The target was an OmpA family protein from Pseudomonadota, and the sequence used may represent a single domain of it. The binding site lay along one of its β-strands and took in the neighboring helices and loops.

Target sequence: MGADALFAFDKSGSNDMLPAGYAKLDRFAEDVKRFQRINAIRIIGHTDRKGSDAYNDALSMRRAETVRRYLVSRGVPVGIMSAQGLGKRYPVKECAATLPREQEIACLQPNRRVEIEVDGIGLLRQD

Starting minibinder, 90 residues: GEVRIEPKYQGDFNIDIIPRLEGDKFIVRVENLSEDPNATANAEVRASYNGKLYLRERKTLAPGEVVEWTVKIPEDADLLKFVFPLEINQ

Here is the predicted structure of the unmutated complex.
Amino acid sequence: MGADALFAFDKSGSNDMLPAGYAKLDRFAEDVKRFQRINAIRIIGHTDRKGSDAYNDALSMRRAETVRRYLVSRGVPVGIMSAQGLGKRYPVKECAATLPREQEIACLQPNRRVEIEVDGIGLLRQD
Amino acid sequence: GEVRIEPKYQGDFNIDIIPRLEGDKFIVRVENLSEDPNATANAEVRASYNGKLYLRERKTLAPGEVVEWTVKIPEDADLLKFVFPLEINQ
């Protein structure tokens, strides 16, 4: 088993998040509060290639929404956050289709991700 | 003008990316948290100002390795965008 994962395979609920995922989001929420000004935070979900386009679009959107709701609970303002699912369209890892199923699922893990884009941190000087 | 700072990575992933802003410096710390001794991560940070790249640093991180990059914010920057590509739903 490789990296600490936010969600187990094929899971998207807040109760399905692994402990390392909570720790990463808690740190992000604290760091965000230290920035001077934030105009937007975009939360973008992704999946691996397994499953249909429609299934993965929905799963990635649910994952992004779960992250958004968690960050709201940690004090990140709801009005600057948006969630978007991009399904399997933007892989970061390629894996051979001939791998045994368990090995393929493990190899594809980096694609099962959420990206958070922080945008519009305005003035950088605090004079 | 607009500064855009993009950490990127490829390979086997259990990557922790920790940004912080200290005055006119944006500091990106990247750590490979993998427990598999063969898992590596190709980490990169790019910084551009008004669309023109002015910094690109790369490092291949073995498990447990850390890199910390310092990105100087141009004096006339008035907008900062940071992409925070967390691997948080694997």

In the starting design, the binder's seventh strand paired with the target through backbone hydrogen bonds, with binder Leu80, Phe82 and Phe84 opposite target Gly120, Val118 and Ile116. Each step tested one or more substitutions on the incumbent, the best design up to that point. All structures and binding effects described here were computed, and none was measured.

The first step, P85K, was predicted to weaken binding and was not kept. Pro85, in the binder's pairing strand, had only grazed target Val114 and Ile116. The lysine variant could not be placed reliably on the target, so no new contacts were available to explain the loss. The proline may have mattered more for the local shape of the strand than for what it touched.

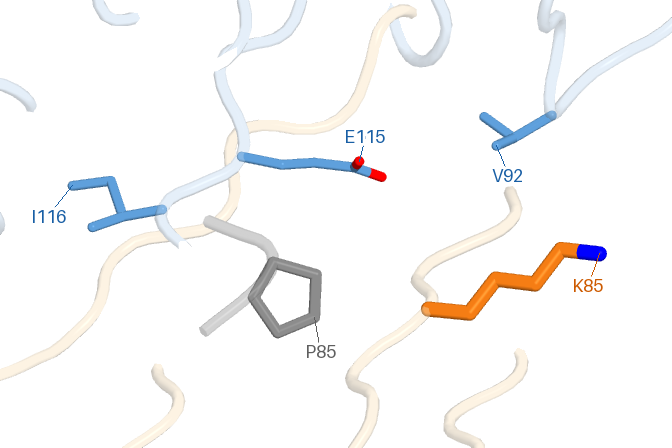
P85K laid onto the earlier design's pose, with the old side chain in gray, the new one in orange and target Val92, Glu115 and Ile116 in blue. Dashes in these pictures mark polar contacts in a single prediction; the description keeps to bonds found in a majority of the models.

With L79R, computed binding went up sharply, and the variant became the incumbent. Leu79, near the start of the binder's pairing strand, had rested against target Gly120. Arginine instead formed a salt bridge with target Asp119, and elsewhere binder Ile15 gained a backbone hydrogen bond to target Lys24. A long, positively charged side chain probably suited this position because it could engage a nearby carboxylate to which leucine offered nothing.

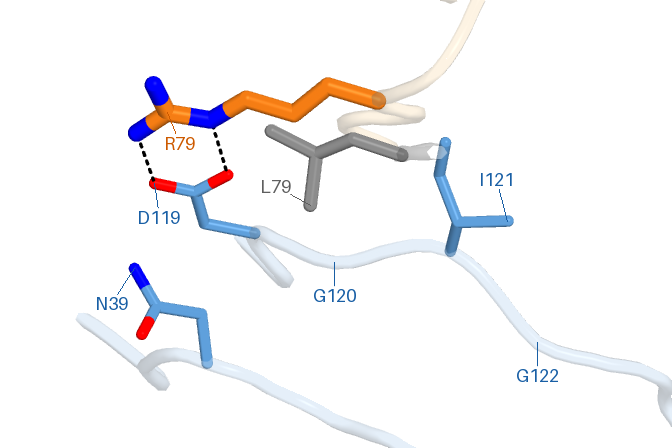
L79R beside target Asn39, Asp119, Gly120 and Ile121.

P19I was expected to reduce affinity greatly and was discarded. Pro19, in the binder's second strand, had packed against target Asp31, whereas isoleucine hardly reached it. The binder also shifted, so that its Phe82 gained packing against target Val118 while its Phe84 lost it. Removing proline's backbone constraint may have changed how the whole binder sat.

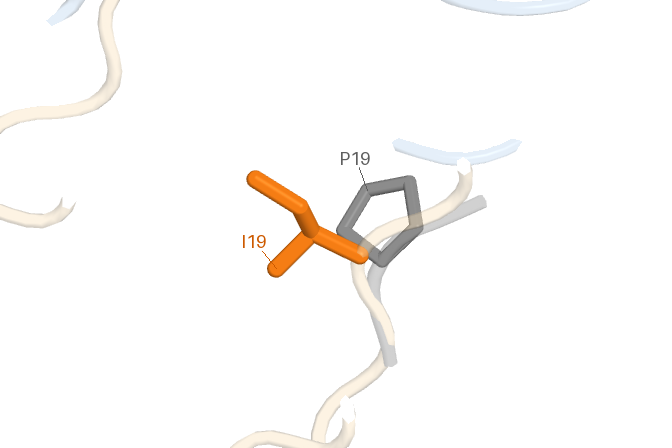
P19I, with the old binder laid onto the new pose.

The next substitution, I73V, left computed binding about where it was, and the incumbent stayed. Ile73, in a binder loop, had no consistent contact with the target, and the smaller valine only brushed target Leu123. The salt bridge from binder Arg79 to target Asp119 was absent in this model without an evident cost, a reason for caution in reading any single contact.

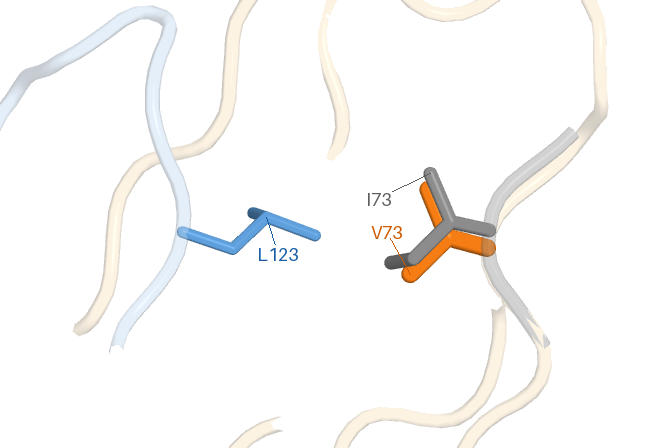
I73V near target Leu123.

The R79M variant was predicted to bind more weakly, so arginine was retained. Methionine gave up the salt bridge with target Asp119 and lay against target Gly120, much as leucine had. Binder Lys81 picked up a salt bridge to the same aspartate, which apparently did not compensate. Since methionine is long and flexible but nonpolar, the result suggested that reach alone was insufficient here.

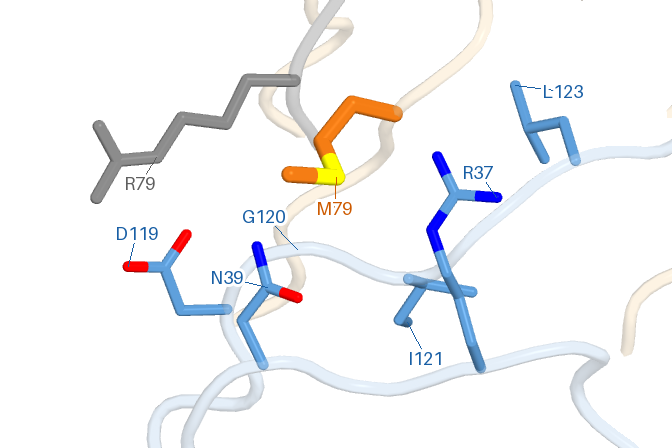
R79M with target Asn39, Asp119, Gly120 and Ile121.

Computed binding fell steeply with L80E, which was dropped. Binder Leu80 had made a backbone hydrogen bond with target Gly120 and packed against target Ile121, while the glutamate variant gave no dependable bound arrangement. Glutamate can in principle form the same backbone bond, so the likelier problem was placing a charged, strongly hydrated group where a hydrocarbon side chain had packed.

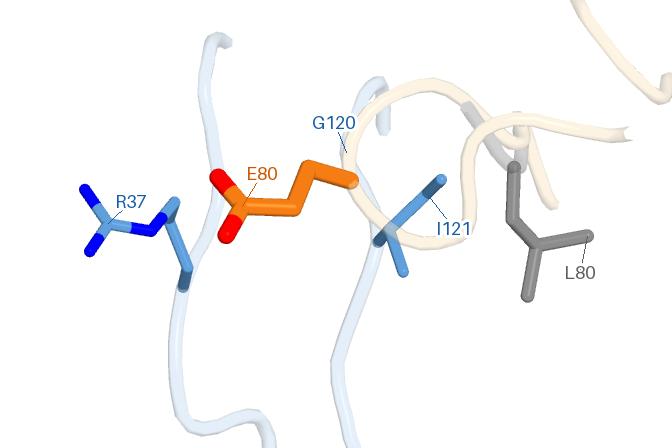
L80E laid onto the earlier design's pose, near target Arg37, Gly120 and Ile121.

E87P was expected to enhance affinity and was carried forward. At the far end of the binder's pairing strand, Glu87 had made only glancing contacts with target Ala5, Pro110, Arg112 and Arg113. Pro87 formed a backbone hydrogen bond with target Leu6, and neighboring binder Leu86 gained packing against target Val114. Proline has no amide hydrogen to donate, but its carbonyl can accept a hydrogen bond, and its ring may have held the backbone in a suitable position.

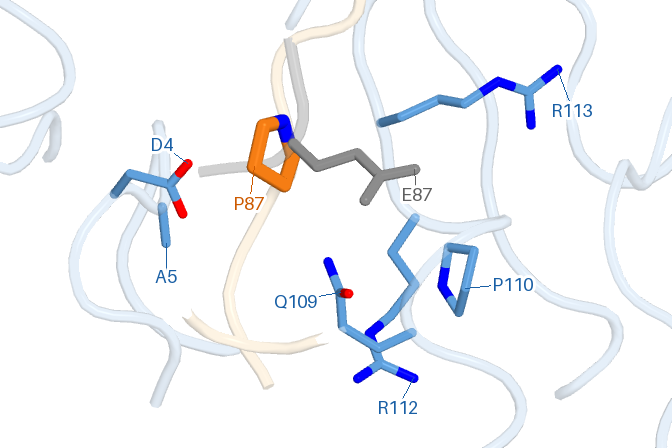
E87P among target Ala5, Pro110, Arg112 and Arg113.

Combining I15P, F84R and N89D gave a variant expected to be a much weaker binder, and it was set aside. Pro15 lost the backbone hydrogen bond that binder Ile15 had made to target Lys24. Binder Arg84 kept the backbone bond with target Ile116 but lost phenylalanine's packing against target Phe28 and Val118. In the binder's tail, Asp89 left target Met1 for contacts with target Phe9 and Gln109 and a salt bridge with target Arg112. The pose also moved. A charge beside hydrophobic residues was a plausible cause of the loss, as was a proline in the second strand, but this step could not separate the three substitutions.

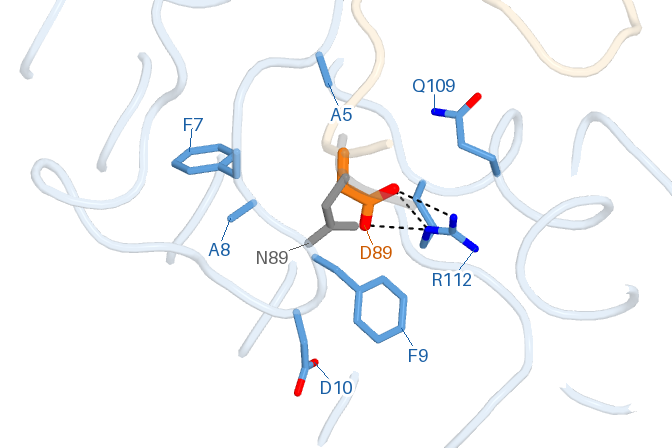
N89D with target Phe9, Gln109 and Arg112.

Q10H, I73V and N89D together made little difference to predicted affinity, and none was adopted. Binder His10 still packed against target Pro110 but lacked glutamine's hydrogen bond to target Lys93, and binder position 73 had no lasting contact with either side chain. Binder Asp89 again exchanged target Met1 for a salt bridge with target Arg112. The gains and losses may have canceled, or each may have been minor.

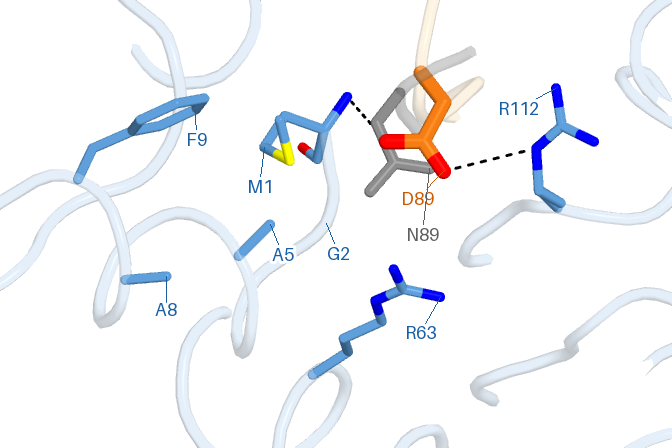
N89D near target Met1, Phe9 and Arg112.

When L80F, P87G and N89D were combined, computed binding went down and the incumbent stood. Binder Phe80 kept the backbone bond with target Gly120 but packed against target Phe35 and Leu123 in place of Ile121. Binder Gly87 preserved the bond with target Leu6, and binder Asp89 added backbone bonds with target Phe7 and Phe9. The binder's second strand gained packing, while its Lys81, Val83 and Phe84 each lost some. The bulkier ring or the more flexible glycine could have unsettled the pairing strand, though neither was tested alone.

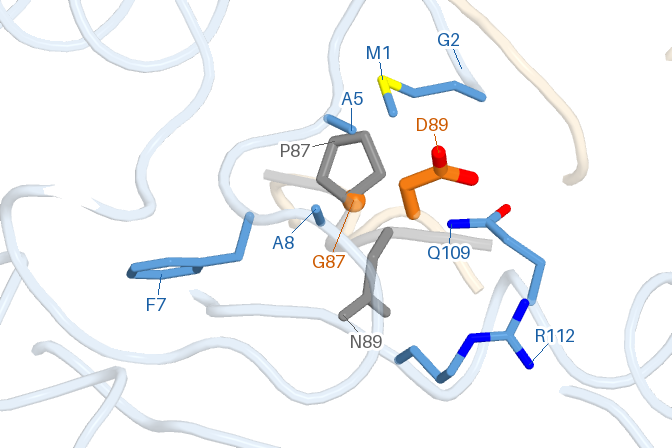
N89D and P87G with target Met1, Ala5, Phe7 and Arg112.

A step comprising F13E, N14I and R79L was predicted to reduce affinity and was not kept. Binder Glu13 lost phenylalanine's faint contact with target Asp4, while binder Ile14 packed against target Ala3 and Asp4, which asparagine had only skimmed. Binder Leu79 could not make the salt bridge to target Asp119, and the one between binder Lys81 and target Glu117 also disappeared. The earlier single substitutions at position 79 made the loss of arginine a likely contributor.

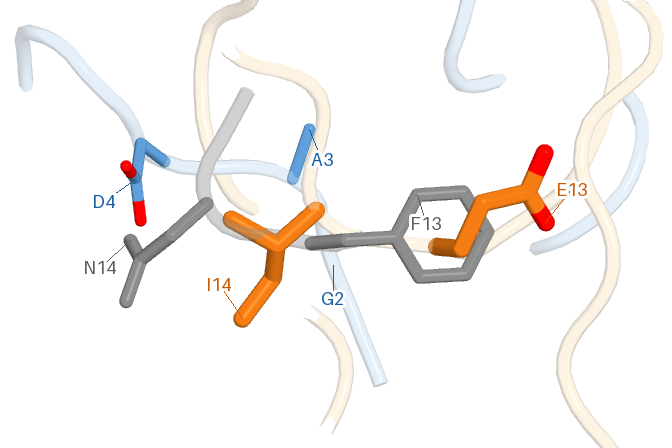
F13E and N14I beside target Gly2, Ala3 and Asp4.

F26Y had no appreciable effect on computed binding, and phenylalanine stayed. Neither ring, in the binder's third strand, made a persistent contact with the target, so the added hydroxyl presumably had nothing to contribute to the interface.

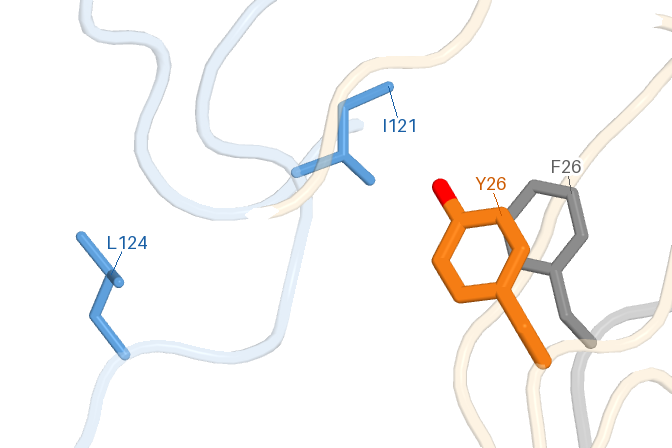
F26Y with target Ile121 and Leu124.

The L86W variant was expected to be a weaker binder and was passed over. Binder Leu86 had fitted among target Leu6, Lys24, Val114 and Ile116 while bonding to the backbone of Val114. Tryptophan kept that bond and reached further, to target Leu25 and Phe28, but no longer packed against Val114. Although it touched more residues, the large indole probably fitted this mostly hydrophobic pocket less well than leucine.

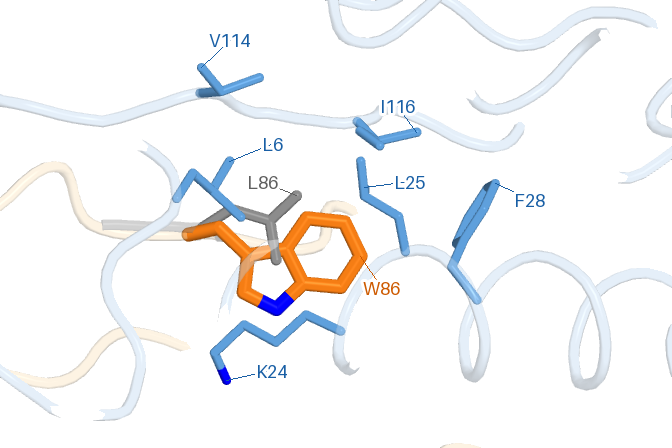
L86W among target Leu6, Lys24, Leu25, Phe28, Val114 and Ile116.

With F13G, I18T and F84M, the design was predicted to bind more tightly, and all three substitutions entered the incumbent. Binder Gly13 lost a marginal contact with target Asp4, and binder Thr18 brushed target Lys24 where isoleucine had brushed Arg27. Binder Met84 retained the packing against target Phe28 and the backbone bond with target Ile116, but not the contact with target Val118. Elsewhere, binder Leu21 gained packing against target Phe35, and binder Ile88 a backbone hydrogen bond to target Gln109. The benefit may have come from a better overall fit and could not be assigned to one substitution.

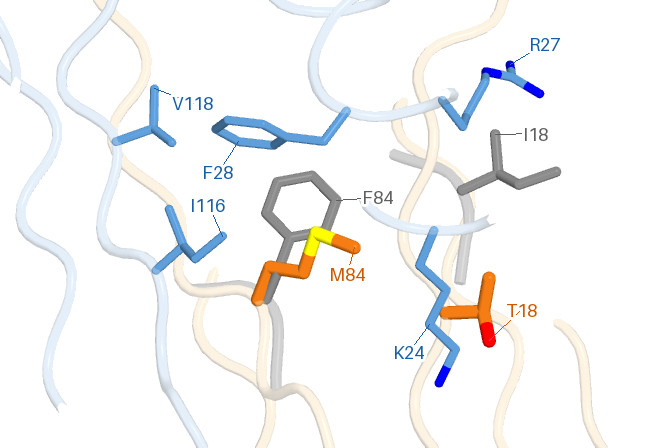
F84M and I18T with target Lys24, Arg27, Phe28, Ile116 and Val118.

Predicted affinity was essentially unchanged by M84Y, so methionine remained. Tyrosine kept the contacts with target Phe28 and Ile116 and added a hydrogen bond to target Asp31. Other contacts appeared too, including a salt bridge from binder Asp12 to target Lys93. New polar contacts often do little more than repay the cost of displacing water, which may have been the case here.

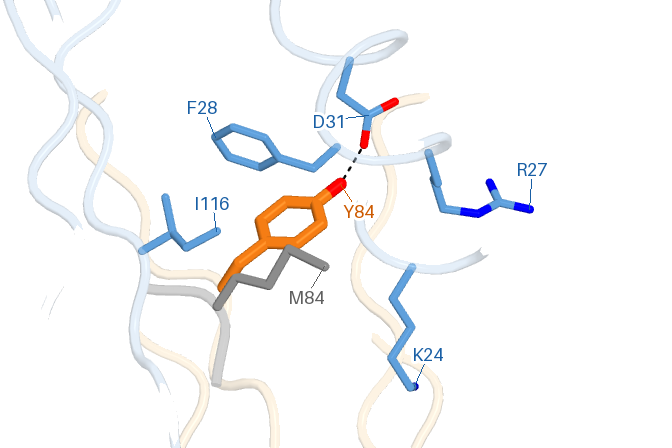
M84Y near target Phe28, Asp31 and Ile116.

The combination of E75K, R79N and M84A was predicted to bind about as tightly as the incumbent and did not replace it. In a binder loop, Lys75 lost glutamate's slight contact with target Arg125. Binder Asn79 replaced the salt bridge to target Asp119 with a hydrogen bond, and binder Ala84 still touched target Phe28 and paired with target Ile116. Binder Gln90 gained contacts with target Phe9 and Arg112. Unless those gains masked a loss, a neutral polar partner for the aspartate seemed adequate, as did a small side chain at binder position 84.

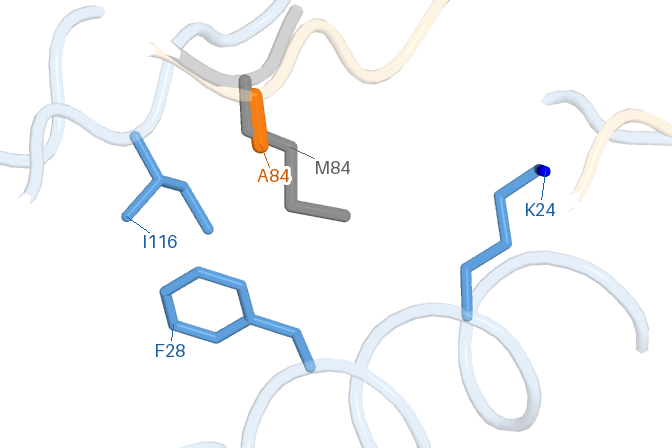
M84A with target Lys24, Phe28 and Ile116.

With E75K, M84F and N89D, computed binding held roughly level, and the incumbent was kept. Binder Lys75 again lost touch with target Arg125, binder Phe84 regained packing against target Val118, and binder Asp89 traded a light contact with target Gln109 for packing against target Met1 and a backbone bond with target Phe7. The pose shifted, and binder Leu21 and Ile88 lost their respective contacts with target Phe35 and Gln109. The result gave further reason to doubt that methionine itself was essential at position 84.

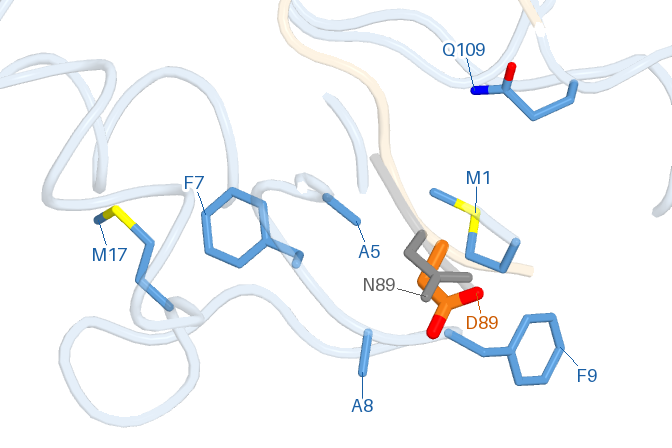
N89D near target Met1, Phe7, Phe9 and Gln109.

The best design overall carried F13G, I18T, L79R, F84M and E87P. It was predicted to bind far more tightly than the starting design, and its interface was modelled with confidence.

Final sequence: GEVRIEPKYQGDGNIDITPRLEGDKFIVRVENLSEDPNATANAEVRASYNGKLYLRERKTLAPGEVVEWTVKIPEDADRLKFVMPLPINQ

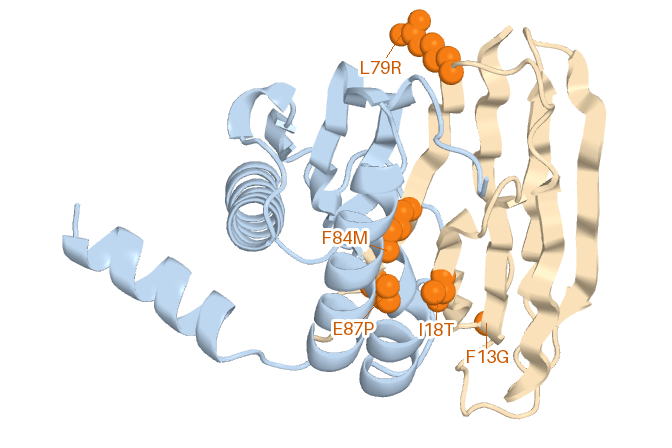
The final complex, with the target in pale blue, the binder in pale orange and the side chains that differ from the start as orange spheres.

Taken together, the predictions favored a binder strand whose positions 80, 82, 84 and 86 paired with the backbone of target Gly120, Val118, Ile116 and Val114. Its side chains covered a largely hydrophobic surface, with binder Leu80 against target Phe35, binder Phe82 against target Phe28, Phe35 and Val118, and binder Leu86 against target Lys24, Val114 and Ile116. Binder position 84 was more permissive, accommodating methionine, tyrosine and, alongside other substitutions, alanine or phenylalanine next to target Phe28. At the ends of the strand, the models preferred a polar partner for target Asp119 at position 79, with arginine the best supported, and proline at position 87. Flanking contacts in the final model included binder Leu21 on target Phe35 and Leu123, and binder Ile88 on target Arg112.

The predictions disfavored glutamate at binder position 80, tryptophan at 86, nonpolar side chains at 79, and the replacements tried for Pro19 and Pro85. Arginine at 84 was suspect, though it was tested only in combination. Extra polar contacts from binder Asp89 or Tyr84 never came with a clear rise in computed binding. The designs predicted to bind best kept the strand pairing intact, fitted uncharged side chains to the hydrophobic surface and engaged the target's aspartate at its edge.